Mutating a nanobody against a Ruminococcus DUF2087 protein

The surface the binder covers is a mostly helical patch on a DUF2087 domain-containing protein from Ruminococcus, where hydrophobic side chains mingle with acidic and basic ones. The binder is a nanobody of 119 residues. All structures and binding effects here are computational estimates, untested by experiment.

Target sequence, possibly one domain of the full protein: MTDEKYIRKAENFYDKGKLISYPNKVPVRMIVLKRIAEKFEYGRKYTEKEVNRIIAEQILFSDVALIRRELYQNRFINRLPDCSEYWRE

Starting nanobody: EVQLVESGGGLVQPGGSLRLSCAASGFFIYINNMSWVRQAPGKGLEWVSYINWINDRTNYADSVKGRFTISRDNSKNTLYLQMNSLRAEDTASYYCARSRGGPGDPDVWGQGTLVTVSS

Co-folded model of the target and the binder:
Amino acid sequence: MTDEKYIRKAENFYDKGKLISYPNKVPVRMIVLKRIAEKFEYGRKYTEKEVNRIIAEQILFSDVALIRRELYQNRFINRLPDCSEYWRE
Amino acid sequence: EVQLVESGGGLVQPGGSLRLSCAASGFFIYINNMSWVRQAPGKGLEWVSYINWINDRTNYADSVKGRFTISRDNSKNTLYLQMNSLRAEDTASYYCARSRGGPGDPDVWGQGTLVTVSS
Repeated sequence: MTDEKYIRKAENFYDKGKLISYPNKVPVRMIVLKRIAEKFEYGRKYTEKEVNRIIAEQILFSDVALIRRELYQNRFINRLPDCSEYWRE
Repeated sequence: EVQLVESGGGLVQPGGSLRLSCAASGFFIYINNMSWVRQAPGKGLEWVSYINWINDRTNYADSVKGRFTISRDNSKNTLYLQMNSLRAEDTASYYCARSRGGPGDPDVWGQGTLVTVSS
């Protein structure tokens, strides 16, 4: 029930399968971030450029860096301190 | 820290019912695929049930289909396994697991809860 409500709310933020804006409510944020995180393969290392490209394919707004930061801060992806390598967690 | 803690196991007679619980902490179950896995004494691991976070699609091993039901209460961050019509062969330690990609790819495990089905 609760997850169904938030999933339905998350759909309001999509147009033709792409995210049109970043939600304000934390439970809805987790859903959209998880959907983007699922585009990353486990066990693979990515450059920041590759991470940005994957994110850009999922969103219709320009702030890729916001989403990359949110994926990292909410532990969907991790990285080296110098941002030379990213991976899905 | 990420943890799964199972409870609800015990001794039950054949044909009886039990409901197992799995409390999650350190992550949200509503955005994760979750599984139940069991291990009979002296045997290997056997996958039991799976729930997909996106569409709530559930899957069951043939040995439990029609008798067991996986569910979750996201407000309590808790996964459940309702076990009906229990048989002696259901005797096992039952583990809750978070699955990364599919039912066979667990990355977080609980400690297990023992279910004994005996006359």

Residues are numbered sequentially along each chain, without an antibody scheme. Each trial mutates the reference, meaning the best design so far. At first that is the starting nanobody, which has no reliably modeled position on the target.

Trial 1 changes the binder's Tyr30 to Lys in CDR1 and Ile54 to Val in CDR2, and the predicted effect is negative. One mutation trades a ring for a flexible positive side chain, and the other trims a hydrophobic one. Neither design docks convincingly, so contacts cannot explain the difference.

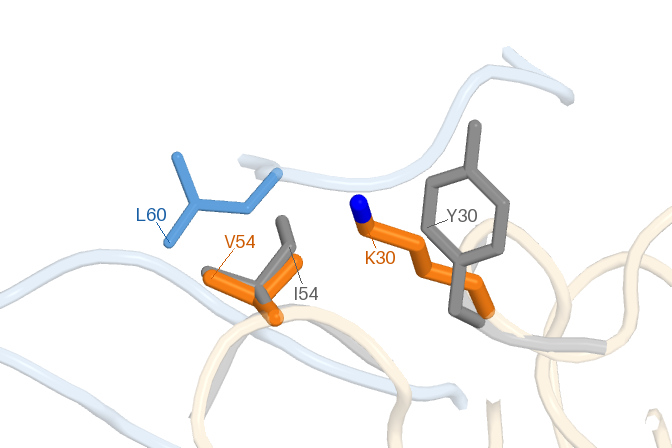
Tyr30 to Lys and Ile54 to Val, with the old binder laid onto the new pose, old side chains in gray, new ones in orange and target Leu60 in blue. In every panel, a dashed line is a polar contact in that particular model; the text goes by what most predictions agree on, which may be fewer bonds.

Trial 2 combines Phe28 to Val, Tyr30 to Ser and Asn32 to Ser in CDR1 with Asp56 to Gln in CDR2. It underperforms in silico. Removing two rings leaves CDR1 less surface to bury, though with the pose still uncertain, that explanation is a guess.

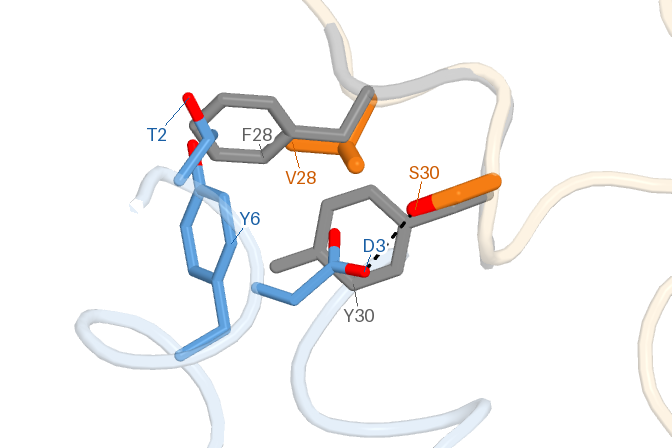
Tyr30 to Ser and Phe28 to Val with target Thr2, Asp3 and Tyr6, the old binder laid onto the new pose.

In trial 3, Tyr30 to Met, Ile54 to Val, Asp56 to Tyr and CDR3's Arg100 to Phe are together predicted to diminish binding. Replacing two charged residues with aromatic ones makes the loops greasier, but no dependable binding arrangement emerges.

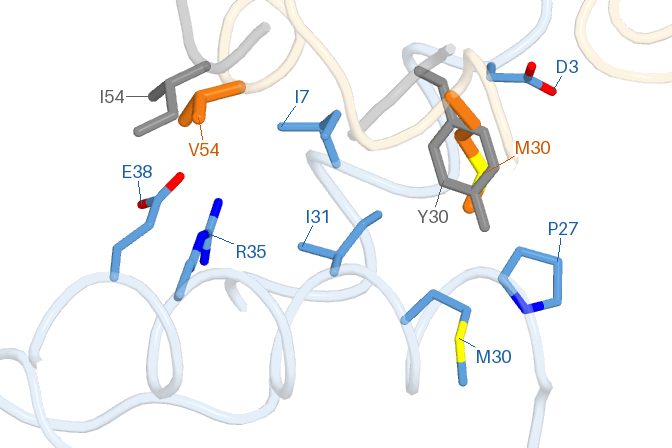
Tyr30 to Met and Ile54 to Val, with target residues including Ile7, Pro27, Met30 and Ile31.

Trial 4 pairs Asn32 to Pro with Arg100 to Gln, for a predicted loss. Proline restricts the CDR1 backbone and glutamine removes a charge from CDR3. The placement remains unresolved, leaving the cause unclear.

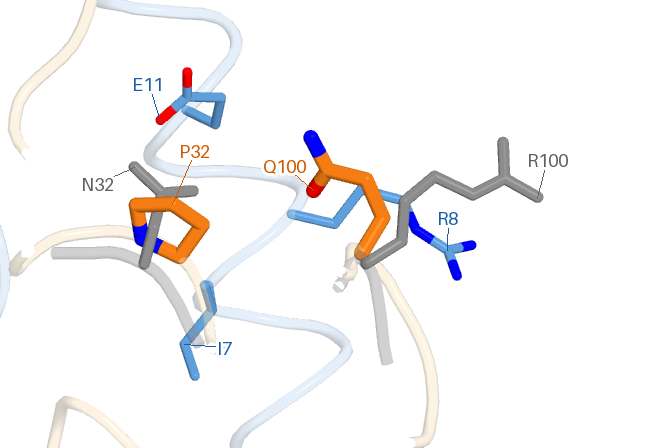
Arg100 to Gln and Asn32 to Pro with target Ile7, Arg8 and Glu11, the old binder laid onto the new pose.

Trial 5 makes two CDR2 mutations, Ile54 to Asp and Asp56 to Tyr, and outperforms the reference in silico. A credible complex now appears. The binder's Tyr56 rests against target Asp3, Glu4 and Ile7 and hydrogen bonds to the backbone of the first two. Moving an acid away from this acidic stretch plausibly helps, although Tyr56 was not enough in trial 3's combination. The new Asp54 sits near target Glu38, a pairing of like charges that does not explain the gain. Both mutations enter the reference.

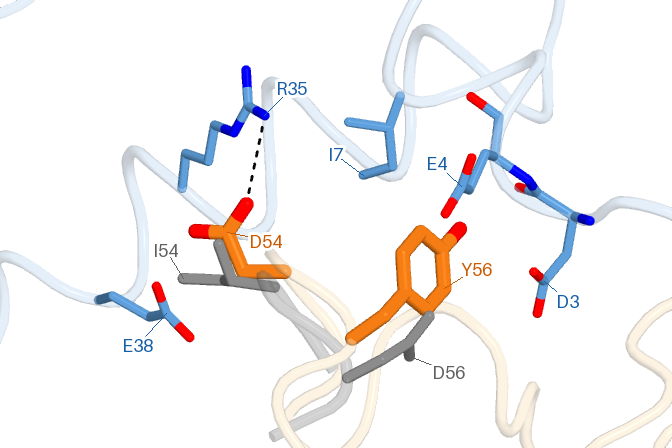
Asp56 to Tyr and Ile54 to Asp with target Asp3, Glu4, Ile7, Arg35 and Glu38.

Trial 6 changes Trp53 to Asp and Tyr56 to Arg, also in CDR2, and the predicted loss is large. In the reference, Trp53 touches target Ile7, Ile31, Lys34, Arg35 and Glu38, and hydrogen bonds to Glu38. Its broad ring can cover both hydrophobic residues and the carbon stems of charged ones, which a small acid cannot do. With Tyr56's ring gone too, the variant has no trustworthy pose.

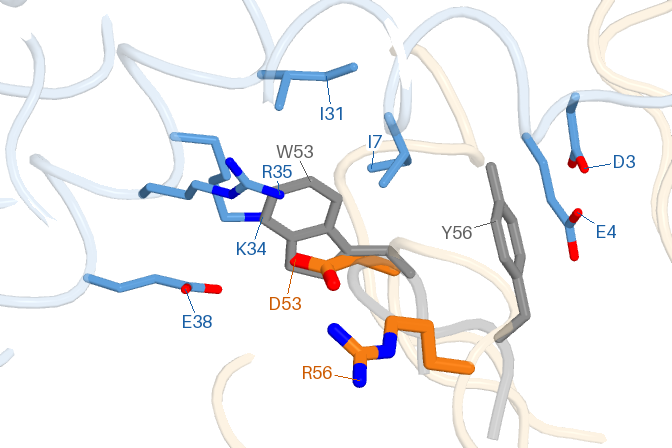
Trp53 to Asp and Tyr56 to Arg laid onto the earlier design's pose, with target residues including Glu4, Ile7, Ile31 and Glu38.

Trial 7 tries Tyr30 to Leu with Asp54 to Ser, and the predicted effect is neutral. Tyr30 lies against target Pro27, Met30 and Ile31 and hydrogen bonds to the Pro27 backbone. Leucine gives up that bond and Met30, but keeps the other two neighbors and adds target Tyr6. Ser54 removes the acid near Glu38 and only grazes Ile7, while the binder's Asn74 gains a hydrogen bond to the backbone of target Asp3. These exchanges may cancel out, and the reference stays.

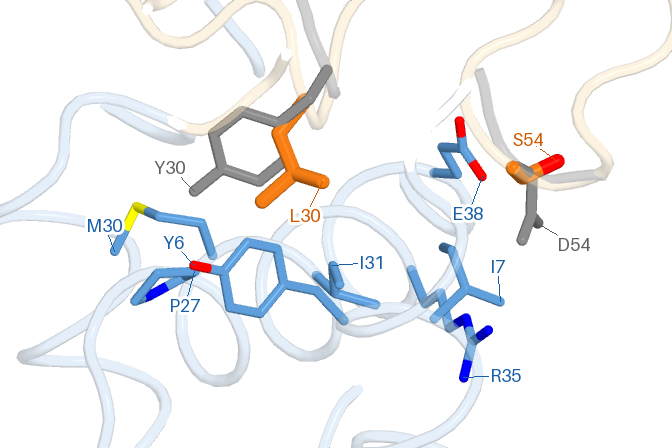
Tyr30 to Leu and Asp54 to Ser, with target residues including Tyr6, Ile7, Pro27 and Glu38.

In trial 8, Asn32 to Ile and Asp54 to Val are predicted to diminish binding sharply. Asn32 only brushes target Lys34 and Asp54 lies near Glu38, so the old contacts hardly explain why the pose becomes uncertain. Both mutations put branched hydrophobic groups beside charged target residues, which may be a poor match.

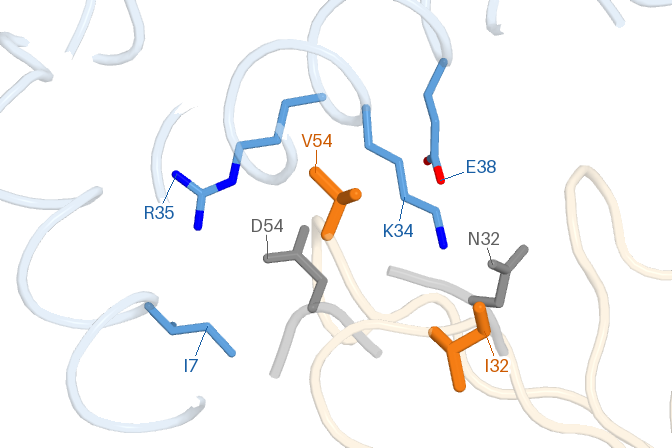
Asp54 to Val and Asn32 to Ile with target Ile7, Lys34, Arg35 and Glu38.

Trial 9 makes Tyr30 to Phe and Ile31 to Thr in CDR1, with a strongly negative predicted effect. The binder's Ile31 nestles among target Met30, Ile31, Lys34 and Phe76, and its backbone hydrogen bonds to Lys34. Smaller, more polar threonine probably fills this site poorly. Phe30 lacks tyrosine's hydroxyl, but trial 7 tolerated losing the hydrogen bond there, so suspicion falls more on position 31. No convincing complex remains to check this against.

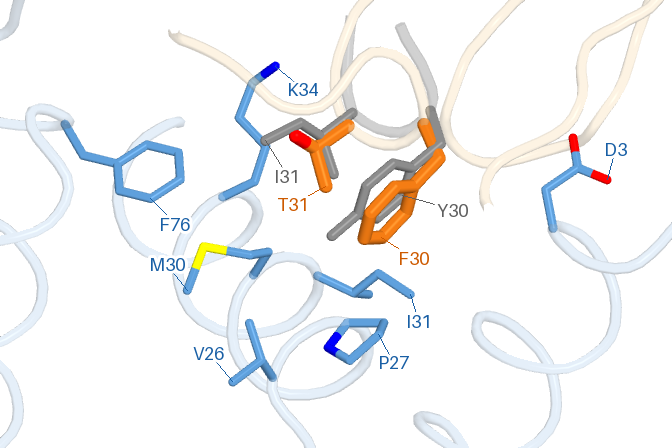
Ile31 to Thr and Tyr30 to Phe, with target residues including Pro27, Met30, Lys34 and Phe76.

Trial 10 brings Phe28 to Trp in CDR1 and Ile51 to Gln in CDR2, giving a predicted gain. The contacts offer little explanation. Phe28 touches target Met30, whereas Trp28 has no consistent partner, and position 51 has none before or after. In the framework, the backbone of Asn74 gains a hydrogen bond to target Asp3, while Asp73 comes close to that same acid. An indirect effect on loop shape is possible. Both mutations carry forward.

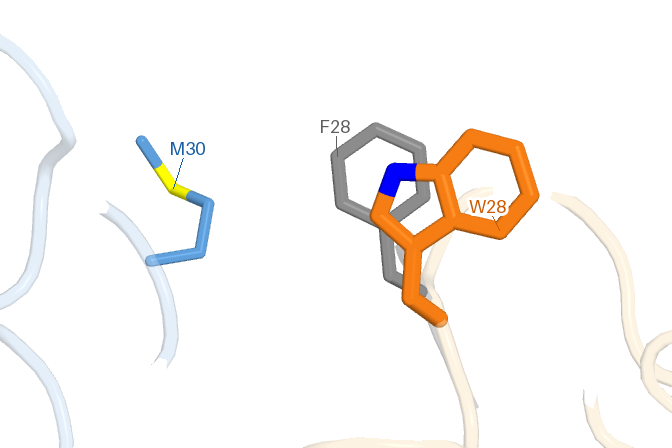
Phe28 to Trp with target Met30.

Trial 11 combines Ile29 to Leu, Tyr30 to Leu, Tyr56 to Ala and, in CDR3, Gly104 to Phe. It outperforms the reference in silico by a wide margin. Leu30 loses tyrosine's hydrogen bond but still meets target Pro27 and Ile31, and adds Glu4. Ala56 touches only target Thr2, giving up the ring's contacts with Asp3, Glu4 and Ile7, and Asn74 also lets go of Asp3. Neither position 29 nor position 104 holds a steady contact, before or after.

Meanwhile, the unchanged Trp28 now spreads across target Val26, Pro27 and Met30. Smaller side chains at 30 and 56 may let the nanobody settle so that this ring reaches the hydrophobic patch, though no single mutation can be credited. All four join the reference, in which Asp54 now forms a salt bridge with target Arg35 and lies near Glu11.

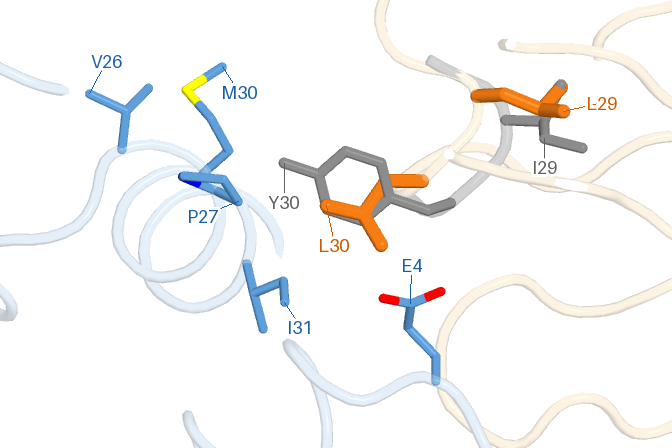
Tyr30 to Leu and Ile29 to Leu with target Glu4, Val26, Pro27, Met30 and Ile31.

Trial 12 introduces Ile31 to Phe, Asp54 to Pro, Ala56 to Gly and Arg100 to Lys, and the result is a heavy predicted loss. Phenylalanine may be too bulky for the site beside target Met30 and Phe76. Proline cannot keep the salt bridge to Arg35, glycine lacks alanine's methyl group beside Thr2, and lysine may not reproduce arginine's contact with Tyr42. The pose is no longer dependable, and any of these could contribute.

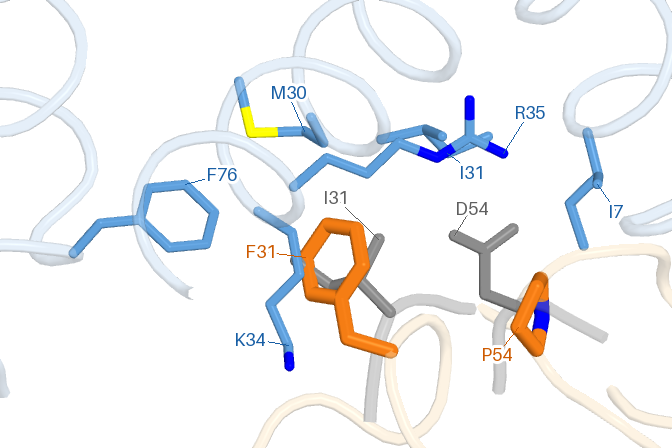
Ile31 to Phe and Asp54 to Pro, with target residues including Met30, Lys34, Arg35 and Phe76.

With Leu30 to Met, Asn32 to Arg, Asn55 to Gln and Arg100 to Asn, trial 13 underperforms badly in silico. Leu30's fit against target Glu4, Pro27 and Ile31 is entrusted to a floppier side chain, and Asn100 may be too short to reach Tyr42. Arg32 could be repelled by target Lys34, which Asn32 only skims. Asn55 has just glancing contact with Met1 and Thr2. Without a settled pose, these effects cannot be separated.

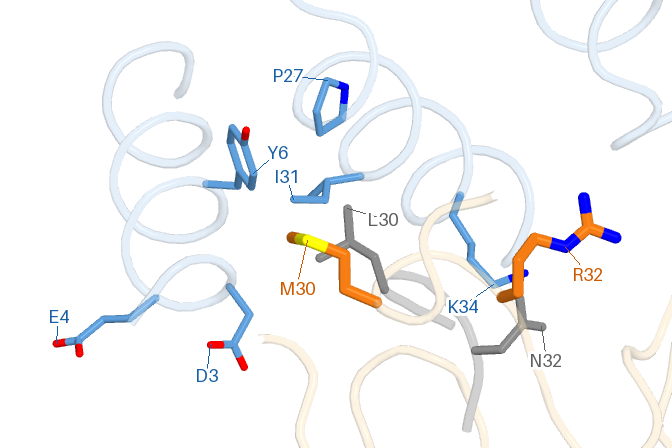
Leu30 to Met and Asn32 to Arg, with target residues including Glu4, Pro27, Ile31 and Lys34.

Trial 14 changes Trp28 to Ser and returns Ala56 to Tyr, with a negative predicted effect. The complex holds, but serine makes no lasting contact in place of tryptophan's cover over target Val26, Pro27 and Met30. Tyr56 reaches Ile7 instead of Thr2, without its earlier hydrogen bonds. The lost hydrophobic cover is the likelier cause, since tyrosine at 56 served in earlier references.

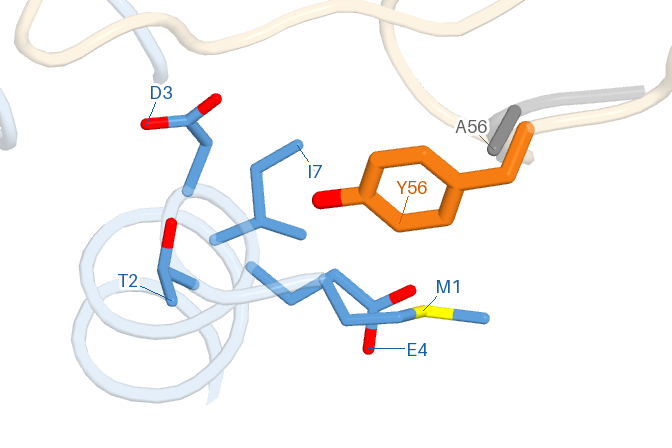
Ala56 to Tyr with target Met1, Thr2, Asp3, Glu4 and Ile7.

Trial 15 restores two starting residues through Asp54 to Ile and Ala56 to Asp. Predicted binding drops steeply, and the docking is again uncertain. Isoleucine cannot pair with target Arg35, and an acid replaces the alanine at Thr2, near the target's Asp3 and Glu4. Echoing trial 5, this suggests that CDR2's negative charge is better placed at 54 than at 56.

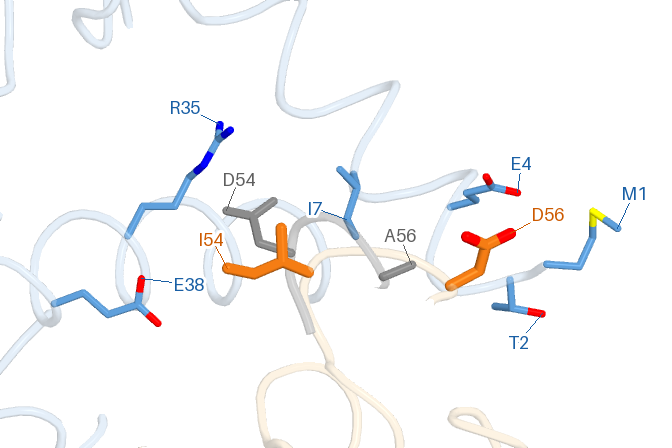
Asp54 to Ile and Ala56 to Asp, with target residues including Thr2, Glu4, Arg35 and Glu38.

In trial 16, Trp28 to Phe and Leu30 to Thr bring a large predicted loss. Both reference residues touch target Pro27, with Trp28 extending to Val26 and Met30, and Leu30 to Glu4 and Ile31. Shrinking both probably leaves too little hydrophobic cover, and no reliable pose survives. Since the complex held with serine at 28, Thr30 may be the more disruptive mutation.

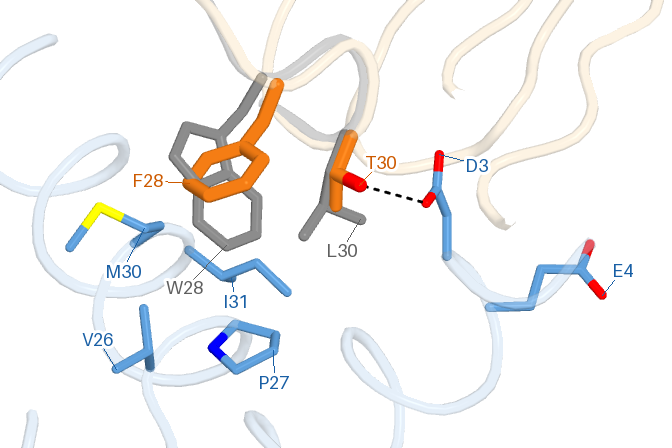
Leu30 to Thr and Trp28 to Phe, with target residues including Val26, Pro27, Met30 and Ile31.

Trial 17 pairs Trp53 to Phe with Asp54 to Ile and is predicted to diminish binding greatly. Phenylalanine offers a smaller ring to target Ile7, Ile31, Lys34 and Arg35, and lacks the ring NH that can hydrogen bond to Glu38. Isoleucine forfeits the Arg35 salt bridge. The model cannot place this variant convincingly, but Ile54 also featured in trial 15's loss, so Phe53's share is unclear.

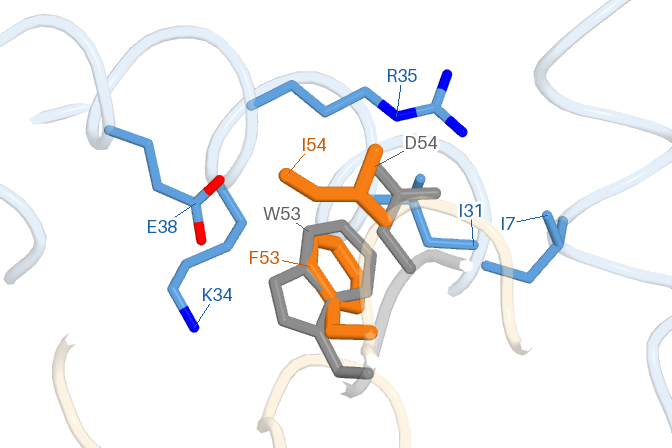
Trp53 to Phe and Asp54 to Ile with target Ile7, Ile31, Lys34, Arg35 and Glu38.

The best design is the reference from trial 11, which far outperforms the start in silico and has a confidently modeled interface. It carries Phe28 to Trp, Ile29 to Leu, Tyr30 to Leu, Ile51 to Gln, Ile54 to Asp, Asp56 to Ala and Gly104 to Phe.

Final nanobody: EVQLVESGGGLVQPGGSLRLSCAASGFWLLINNMSWVRQAPGKGLEWVSYQNWDNARTNYADSVKGRFTISRDNSKNTLYLQMNSLRAEDTASYYCARSRGGPFDPDVWGQGTLVTVSS

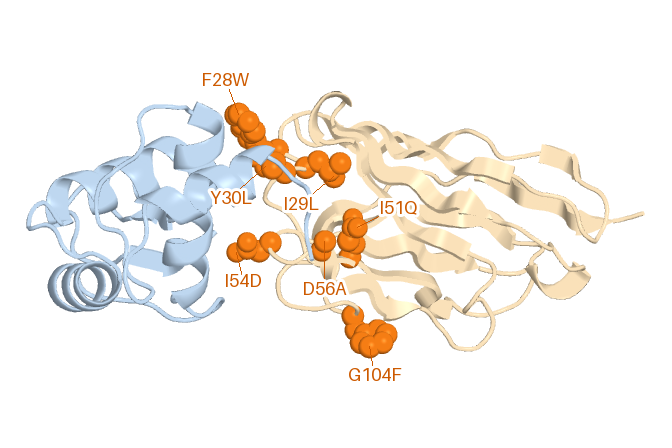
The whole final complex, with the target in pale blue, the binder in pale orange and side chains that differ from the start as orange spheres.

Every trial changes several residues, so preferences at single positions are inferences. In CDR1, the predictions favor hydrophobic cover: a broad Trp28 over target Val26, Pro27 and Met30, Leu30 against Pro27 and Ile31, and a medium-sized Ile31 beside Met30, Lys34 and Phe76. In CDR2, they favor Trp53, which spans the surface from target Ile7 to Glu38 and adds a hydrogen bond. Next to it they favor a small polar residue at 54, with aspartate able to pair with Arg35, and an uncharged one at 56, alanine in the best design. The binder's Arg100 against target Tyr42 and Asn74 bonded to Glu4 complete the interface.

The predictions disfavor variants that shrink either tryptophan, put short polar residues at both the hydrophobic patch and its rim, replace the binder's Ile31, make position 54 hydrophobic or put a charge at 56.